Reshaping a minibinder against a mycobacterial ESX-1 secretion-associated protein

The target is an ESX-1 secretion-associated protein from Mycobacterium, or possibly one domain of it. Its binding site runs along helices, where nonpolar side chains are interspersed with polar and charged ones.

Target sequence: MATQEDLDDALQSLSTRIAALESSQGELSTMAEAIRAFGDTQRMLADVLRHYGTAMRDTAEDTNQRIRALEASTAELKTLLAQKLGS

Starting minibinder, 94 residues: SKALVKAAKKHRKYAKKFGRLVDALDSAEDPEEARRELLSVLRKLAEILQELVEAAENLDEDDPFEPQKDLFIATFKAHKKLAEFVIEQVEASQ

Backbone model:
Amino acid sequence: MATQEDLDDALQSLSTRIAALESSQGELSTMAEAIRAFGDTQRMLADVLRHYGTAMRDTAEDTNQRIRALEASTAELKTLLAQKLGS
Amino acid sequence: SKALVKAAKKHRKYAKKFGRLVDALDSAEDPEEARRELLSVLRKLAEILQELVEAAENLDEDDPFEPQKDLFIATFKAHKKLAEFVIEQVEASQ
Repeated sequence: MATQEDLDDALQSLSTRIAALESSQGELSTMAEAIRAFGDTQRMLADVLRHYGTAMRDTAEDTNQRIRALEASTAELKTLLAQKLGS
Repeated sequence: SKALVKAAKKHRKYAKKFGRLVDALDSAEDPEEARRELLSVLRKLAEILQELVEAAENLDEDDPFEPQKDLFIATFKAHKKLAEFVIEQVEASQ
């Protein structure tokens, strides 16, 4: 037979677990937004190269390869964080 | 994960400033001033990316972000190298 003390302890434990879950969701949302901003920054870096760079072709090809790799890595993080937010 | 989230917010703040400077490049009245401001923000972004790397390296075993630790580190390091490369190109264009 559960006592009033047992019930109060259970409710406190559930309240604590719910608060921890809510905090994790806030952090996930913040990181998802930050990862989206990384994508914007990648495009801005390319714009800077276009403005100041004299279009050195070998350097541009290497840079494009680096940007594509970074875009793939960033997209993977975005997908994983979105999945955690959706669950 | 407080350090990771804090550094991510800091990066977002400076990324917004970076975007405004980039948008203004073609219409800048003082091109050398615009270039100096851009380099200043780029260097700051590279510093923050290093803070992000360190924060990810120091994630606790039970941190919600720990399962993606290596992907965070690789992404932040690659982004930092790209920013450093861009800094070099802007400096060389003098």

All structures and binding outcomes described here are computed, and none has been measured. Each design makes one or more swaps in the template, the best binder so far. Swapped residues always belong to the binder, and the residues they touch belong to the target.

1. The first design combines p.Leu4Val, p.Leu52Met and p.Gln89Thr, one in each binder helix. The original residues rest against target Met31, Phe38 and Leu49, respectively. Predicted binding is essentially unchanged, and the starting binder remains the template. Each replacement keeps its partner, which suggests that these contacts tolerate modest changes of shape.

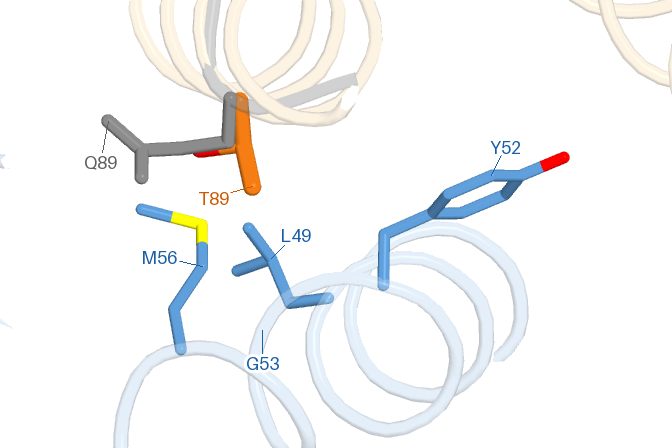
The p.Gln89Thr swap near target Leu49 and Tyr52, with the old binder laid onto the new pose, the old side chain gray, the new one orange and target residues blue. These views use one predicted model apiece and draw its polar contacts as dashes; the text counts only contacts that most of the models share.

2. Next come p.His11Phe in helix 1 and p.Arg35Thr in helix 2. His11 lies against target Phe38, and Arg35 against Tyr52. Predicted affinity rises, and this design becomes the template. Phe11 touches Ala37 and Thr41 as well as Phe38, while Thr35 stays against Tyr52 and adds a hydrogen bond to it. A nonpolar ring plausibly suits the largely hydrophobic patch better than histidine does, but either swap could account for the gain.

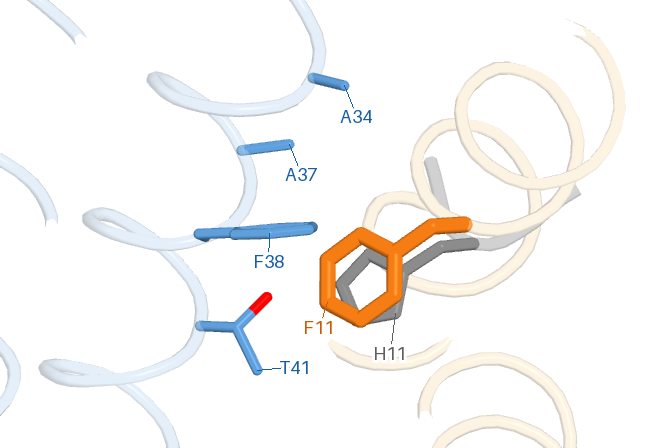
The p.His11Phe swap beside target Ala34, Ala37, Phe38 and Thr41.

3. In helix 3, p.His79Gly removes a side chain that contacts target Phe38, Thr41 and Leu70. By the model, the design is more likely to bind, and the swap is carried forward. Glycine only grazes the target, but binder Phe72 now reaches target Ile35, binder Gln68 meets Leu77, and the backbone of binder Pro64 regains a hydrogen bond to Lys84. Glycine usually destabilizes a helix, so the benefit may come from clearing a bulky, polar ring out of a crowded spot and letting its neighbors settle.

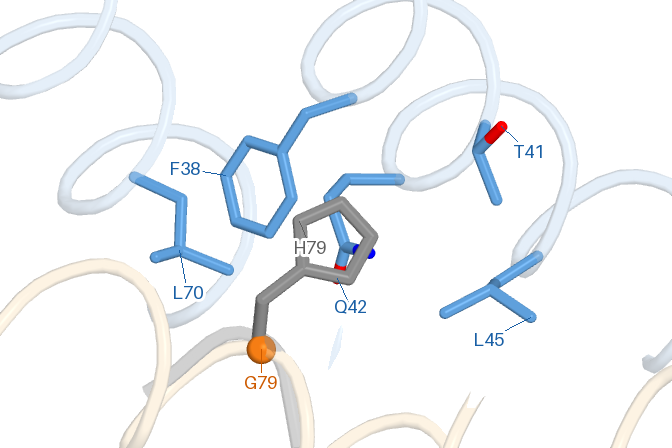
The p.His79Gly swap among target Phe38, Thr41, Gln42, Leu45 and Leu70.

4. The swap p.Leu71Val shortens a helix 3 residue lying against target Glu76 and Leu77. Predicted affinity holds about level, so the template stands. Valine keeps Leu77 and gives up Glu76, suggesting that the contact with the charged residue contributes little.

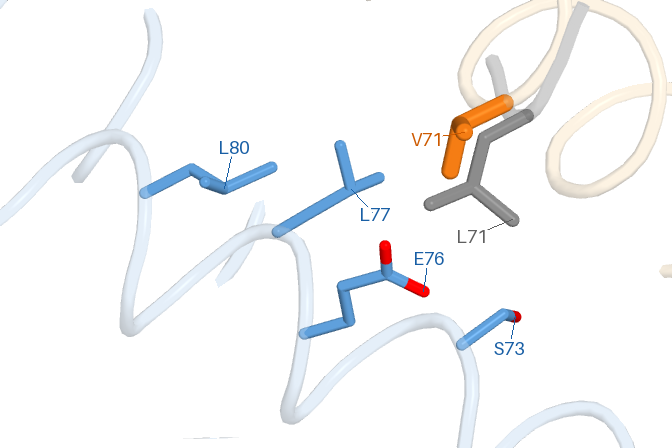
The p.Leu71Val swap near target Ser73, Glu76, Leu77 and Leu80.

5. The loop before helix 3 receives p.Phe65Tyr and p.Pro67Val. Phe65 sits among target Glu27, Leu28, Met31 and Leu81, whereas Pro67 just brushes Lys84. Predicted binding is reduced, and both swaps are dropped. Tyr65 loses Glu27, Val67 has no stable partner, and the contacts of binder Gln68 with target Leu77 and binder Phe72 with target Ile35 disappear. The added hydroxyl may fit poorly in mostly nonpolar surroundings, or the loop may need the rigidity of proline.

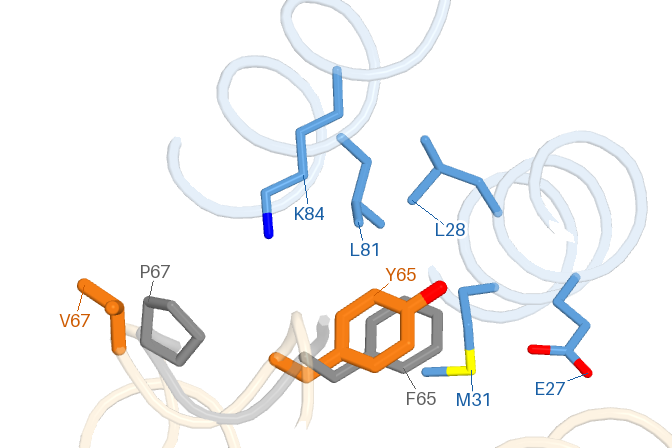
The p.Phe65Tyr and p.Pro67Val swaps with target Glu27, Leu28, Met31, Leu81 and Lys84.

6. In helix 1, p.Val5Tyr alters a contact with target Glu27 and Thr30, and p.Phe11Leu replaces the ring against Ala37, Phe38 and Thr41. Predicted affinity falls sharply, and the template is kept. Tyr5 has the same partners as valine, while Leu11 keeps Phe38 but trades Ala37 and Thr41 for Ala34. Loss of the broad aromatic face is a likely cause, although the extra bulk at position 5 cannot be excluded.

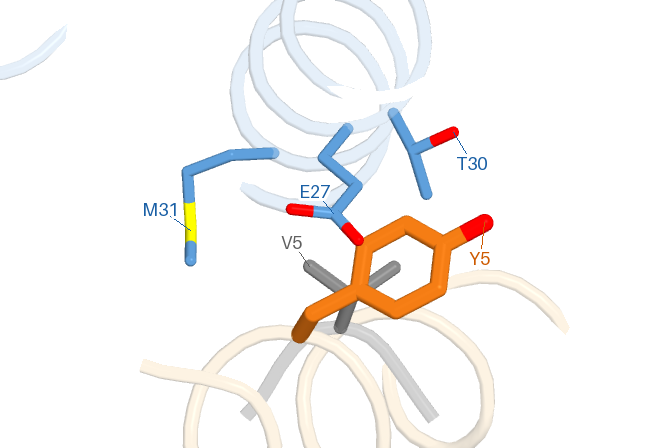
The p.Val5Tyr swap beside target Glu27, Thr30 and Met31.

7. This design pairs p.Leu4Ser in helix 1 with p.Phe76Met in helix 3. Leu4 touches target Met31, and Phe76 touches Ile35 and Phe38. The model finds it about as likely to bind as the template, which stays. Ser4 still reaches Met31, and Met76 retains Phe38 alone. Methionine may preserve enough nonpolar surface, and new contacts elsewhere with target Leu45 and Val48 may offset any loss.

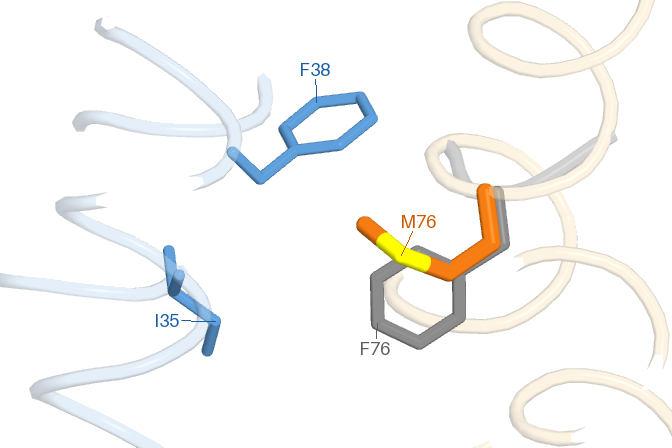
The p.Phe76Met swap next to target Ile35 and Phe38.

8. With p.Lys9Arg, one positive residue replaces another where helix 1 meets target Thr30. Predicted binding shows no real change, and the swap is not retained. Arginine makes only glancing contact with Thr30, so close packing here seems dispensable.

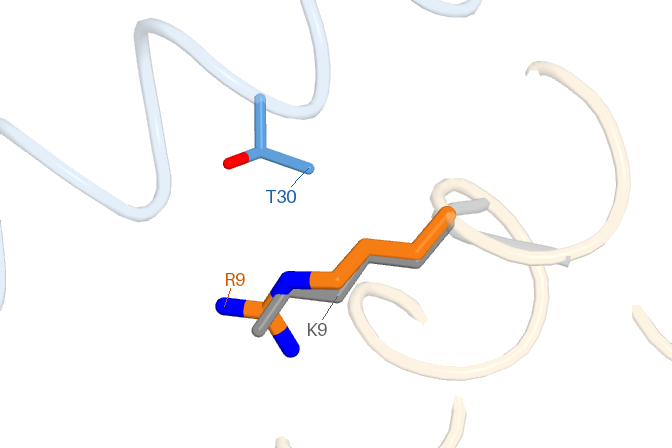
The p.Lys9Arg swap beside target Thr30.

9. At the binder's amino terminus, p.Ser1Lys replaces a residue that lightly touches target Glu27. Predicted affinity is much the same, leaving the template in place. Lysine finds no lasting partner despite the negative charge nearby, perhaps because a chain end is too mobile to hold a salt bridge.

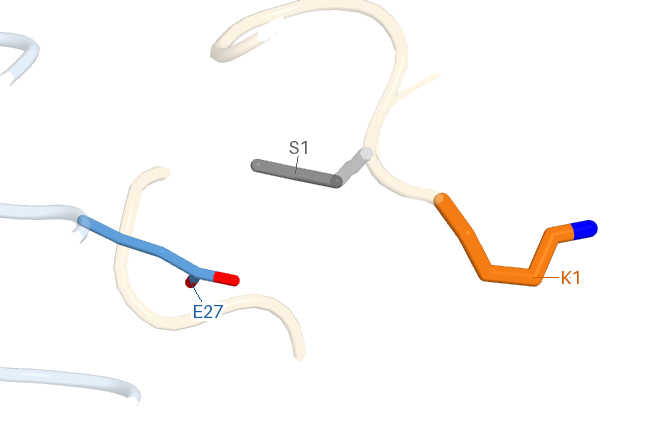
The p.Ser1Lys swap near target Glu27.

10. Helices 2 and 3 receive p.Thr35Met and p.Phe72Met. Thr35 hydrogen-bonds to target Tyr52, and Phe72 spans Met31, Ile35 and Leu77. The design is less likely to bind, by the model, and is set aside. Met35 lies against Val48 and Tyr52 without the hydrogen bond, and Met72 keeps only Leu77. Losing a ring that bridges distant parts of the target sequence is a plausible cost, but the missing hydrogen bond may also matter.

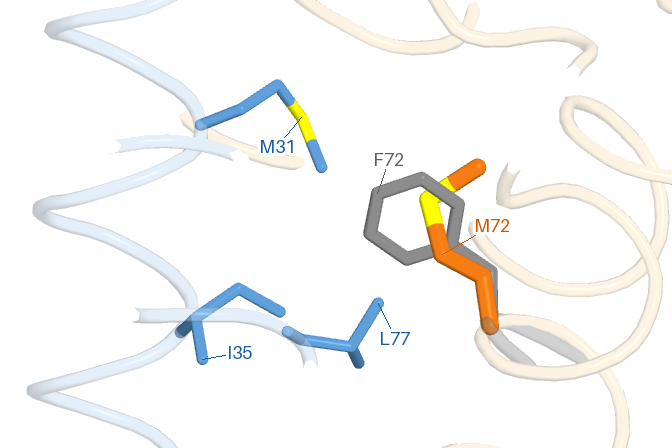
The p.Phe72Met swap among target Met31, Ile35 and Leu77.

11. Here p.Leu45Phe in helix 2 joins the loop swaps p.Phe65Met and p.Gln68Arg. Binder Leu45 scarcely reaches target Thr41, Phe65 contacts Glu27, Leu28, Met31 and Leu81, and Gln68 lies along Leu77 and Leu80. Predicted binding is greatly reduced, and the template stands. The model cannot place this binder reliably, so there are no new contacts to explain the result. Crowding at position 45, loss of the loop's ring and a charge beside leucines are all possible causes.

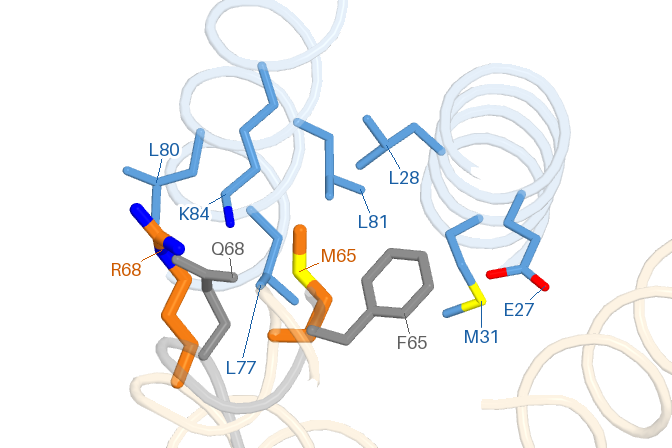
The p.Phe65Met and p.Gln68Arg swaps, laid onto the earlier design's pose, near target Leu28, Met31, Leu77, Leu80 and Leu81.

12. The swaps p.Lys9Thr in helix 1 and p.Gln89Thr in helix 3 change residues touching target Thr30 and Leu49, respectively. Predicted affinity hardly moves, and neither is kept. Thr9 only skims Thr30, while Thr89 holds Leu49 and adds Thr54. Both positions again appear tolerant.

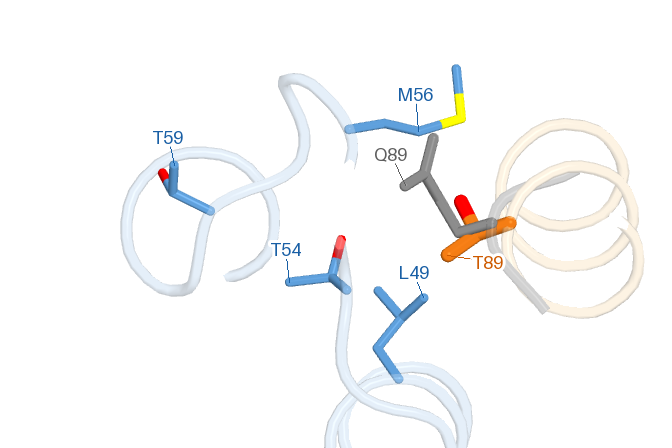
The p.Gln89Thr swap with target Leu49, Thr54, Met56 and Thr59.

13. In p.Leu4Ile and p.Asp26Thr, the old residues are a helix 1 leucine against target Met31 and a loop aspartate hydrogen-bonded to His51. Predicted binding is effectively unchanged, as is the choice of template. Ile4 maintains its contact, but Thr26 loses the hydrogen bond. That bond may be worth little, as often happens when water can satisfy both partners.

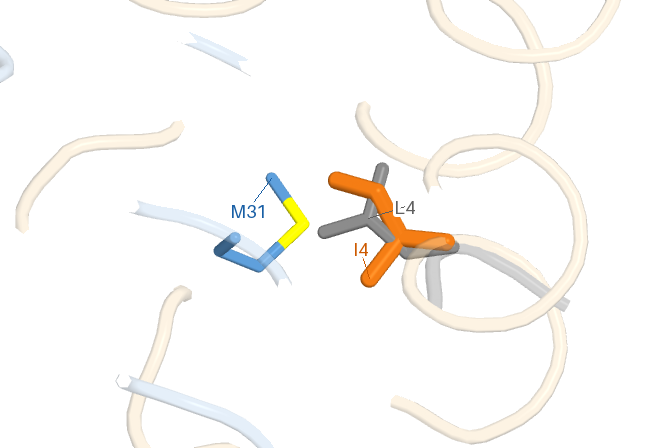
The p.Leu4Ile swap beside target Met31.

14. This design carries p.Leu42Ile in helix 2 and p.Phe85Met in helix 3. Leu42 is in marginal contact with target Leu45, and Phe85 rests on Thr59. It is about equally likely to bind, by the model, so the template remains. Ile42 closes on target Leu45, Met85 shifts to Arg66, and binder Lys81 also meets Arg66. The contacts gained may simply balance the one lost.

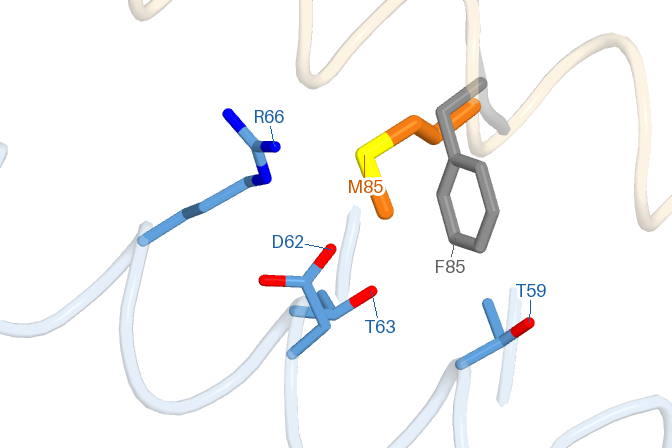
The p.Phe85Met swap near target Thr59, Asp62, Thr63 and Arg66.

15. Helix 1 takes p.Phe11Tyr, p.Arg12Met and p.Ala15Val. Phe11 covers target Ala37, Phe38 and Thr41; Arg12 touches Ala34 and forms a salt bridge with Glu33; Ala15 grazes Ala37 and Thr41. Predicted affinity stays about the same, and the template is retained. Tyr11 keeps Phe38 and hydrogen-bonds to Thr41, Met12 keeps both partners without the salt bridge, and Val15 meets Ala37 and Met44. The result is consistent with an aromatic preference at position 11 and a dispensable charge at 12, though gains could be masking losses.

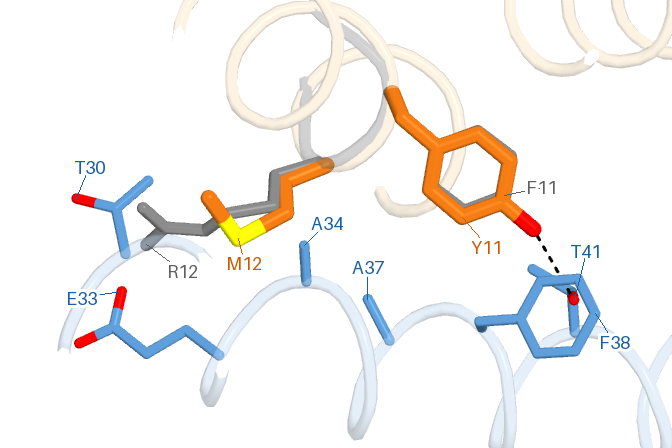
The p.Phe11Tyr and p.Arg12Met swaps with target Glu33, Ala34, Ala37, Phe38 and Thr41.

16. The helix 1 swaps p.Leu4Asn and p.Val22Leu accompany p.Leu38Gly in helix 2. Leu4 contacts target Met31, Val22 contacts Met44, and Leu38 lies against Val48 and Tyr52. Predicted affinity falls steeply, and all three are discarded. No dependable model of the complex emerges, so contacts offer no explanation. Because position 4 has accepted other residues, suspicion falls more on Gly38, which removes a hydrophobic side chain and may weaken its helix, but no swap is tested alone.

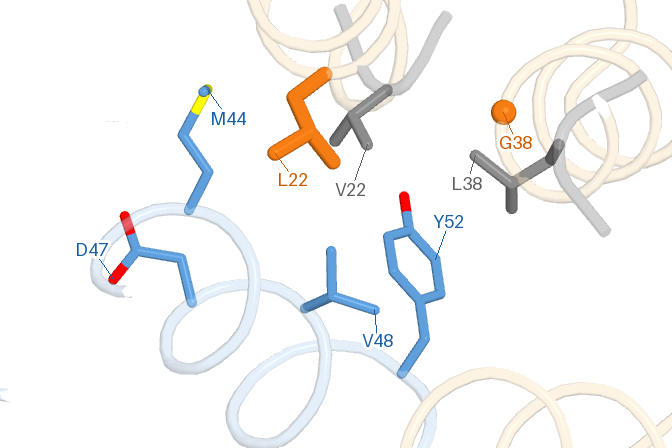
The p.Val22Leu and p.Leu38Gly swaps, laid onto the earlier design's pose, near target Met44, Asp47, Val48 and Tyr52.

17. This design combines p.Arg12Ile and p.Phe18Leu in helix 1 with p.Leu82Phe in helix 3. Arg12 pairs with target Glu33 and touches Ala34; Phe18 contacts Thr41, Leu45 and Val48; Leu82 contacts Leu45 and Arg66. Predicted binding is improved, and all three enter the template. Ile12 keeps its neighbors without the salt bridge, and Leu18 lies against Thr41 and Met44. Phe82 retains the leucine's partners and adds Gln42, Leu49, Thr63, Ile67 and Leu70. The larger ring probably fills space between the target's helices, although its effect cannot be separated from those of the other swaps.

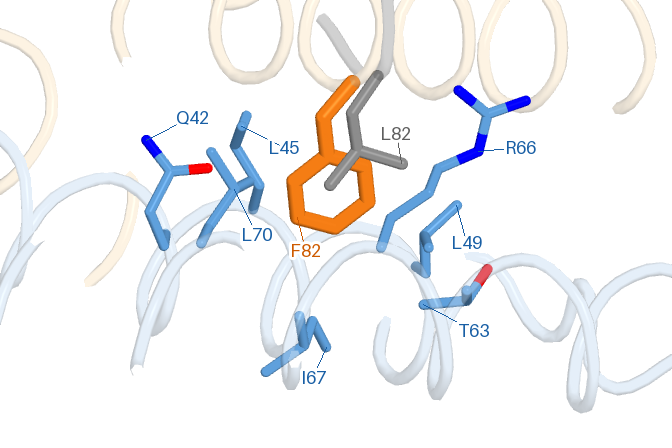
The p.Leu82Phe swap among target Gln42, Leu45, Leu49, Thr63, Arg66, Ile67 and Leu70.

18. The swaps p.Val22Tyr and p.Thr35Phe put rings into helices 1 and 2. Val22 sits loosely by target Met44, Asp47 and Val48, and Thr35 hydrogen-bonds to Tyr52. Predicted binding is about unchanged, and the template stays. Tyr22 settles against Met44 and Val48, and Phe35 touches Tyr52 without a hydrogen bond. Elsewhere, binder Ser93 gains a hydrogen bond to the Tyr52 backbone, while binder Leu25 and Asp26 lose their hold on target His51. The gains and losses appear to cancel.

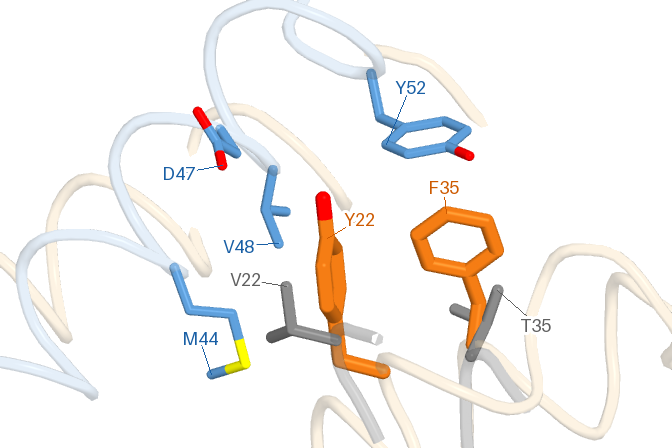
The p.Val22Tyr and p.Thr35Phe swaps beside target Met44, Asp47, Val48 and Tyr52.

The best binder overall is design 17, which carries p.His11Phe, p.Arg12Ile, p.Phe18Leu, p.Arg35Thr, p.His79Gly and p.Leu82Phe. By the model, it is far more likely to bind than the starting minibinder, and its interface is predicted with confidence.

Final sequence: SKALVKAAKKFIKYAKKLGRLVDALDSAEDPEEATRELLSVLRKLAEILQELVEAAENLDEDDPFEPQKDLFIATFKAGKKFAEFVIEQVEASQ

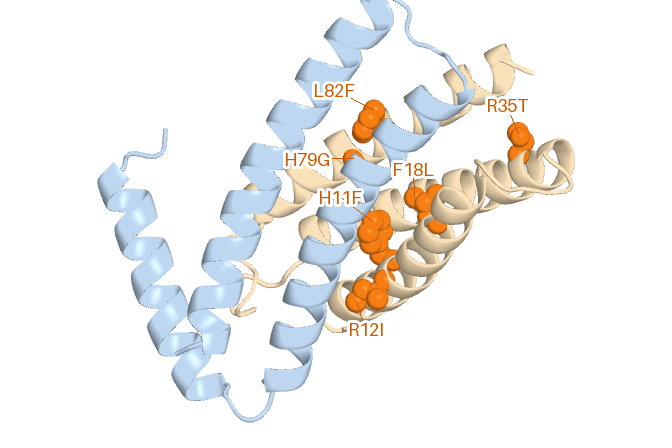
The whole final complex, with the target pale blue, the binder pale orange and the side chains that differ from the start as orange spheres.

The predictions favor a long, mostly hydrophobic binding face anchored by aromatic rings. Binder Phe11 covers the patch around target Phe38, and binder Phe82 reaches from target Leu45 and Leu49 across to Ile67 and Leu70. Binder Phe65 and Phe72 link target Met31 to Leu81 and Leu77, respectively. Support for each ring comes from combined swaps, whereas the preference for glycine over histidine at binder position 79 is shown on its own. Near target Val48 and Tyr52, the favored design has a hydrophobic Leu38 and a small, hydrogen-bonding Thr35, although that bond does not appear essential. Aliphatic side chains serve at binder positions 12 and 18, and positions 1, 4, 9, 71 and 89 allow some variety.

The predictions argue for caution in replacing the rings at binder positions 11, 65 and 72 with aliphatic side chains, reworking the loop from 65 to 68, or cutting position 38 down to glycine. They give no sign that adding or preserving a positive charge near target Glu27 or Glu33 helps, and instead favor nonpolar side chains sized to the space the target offers.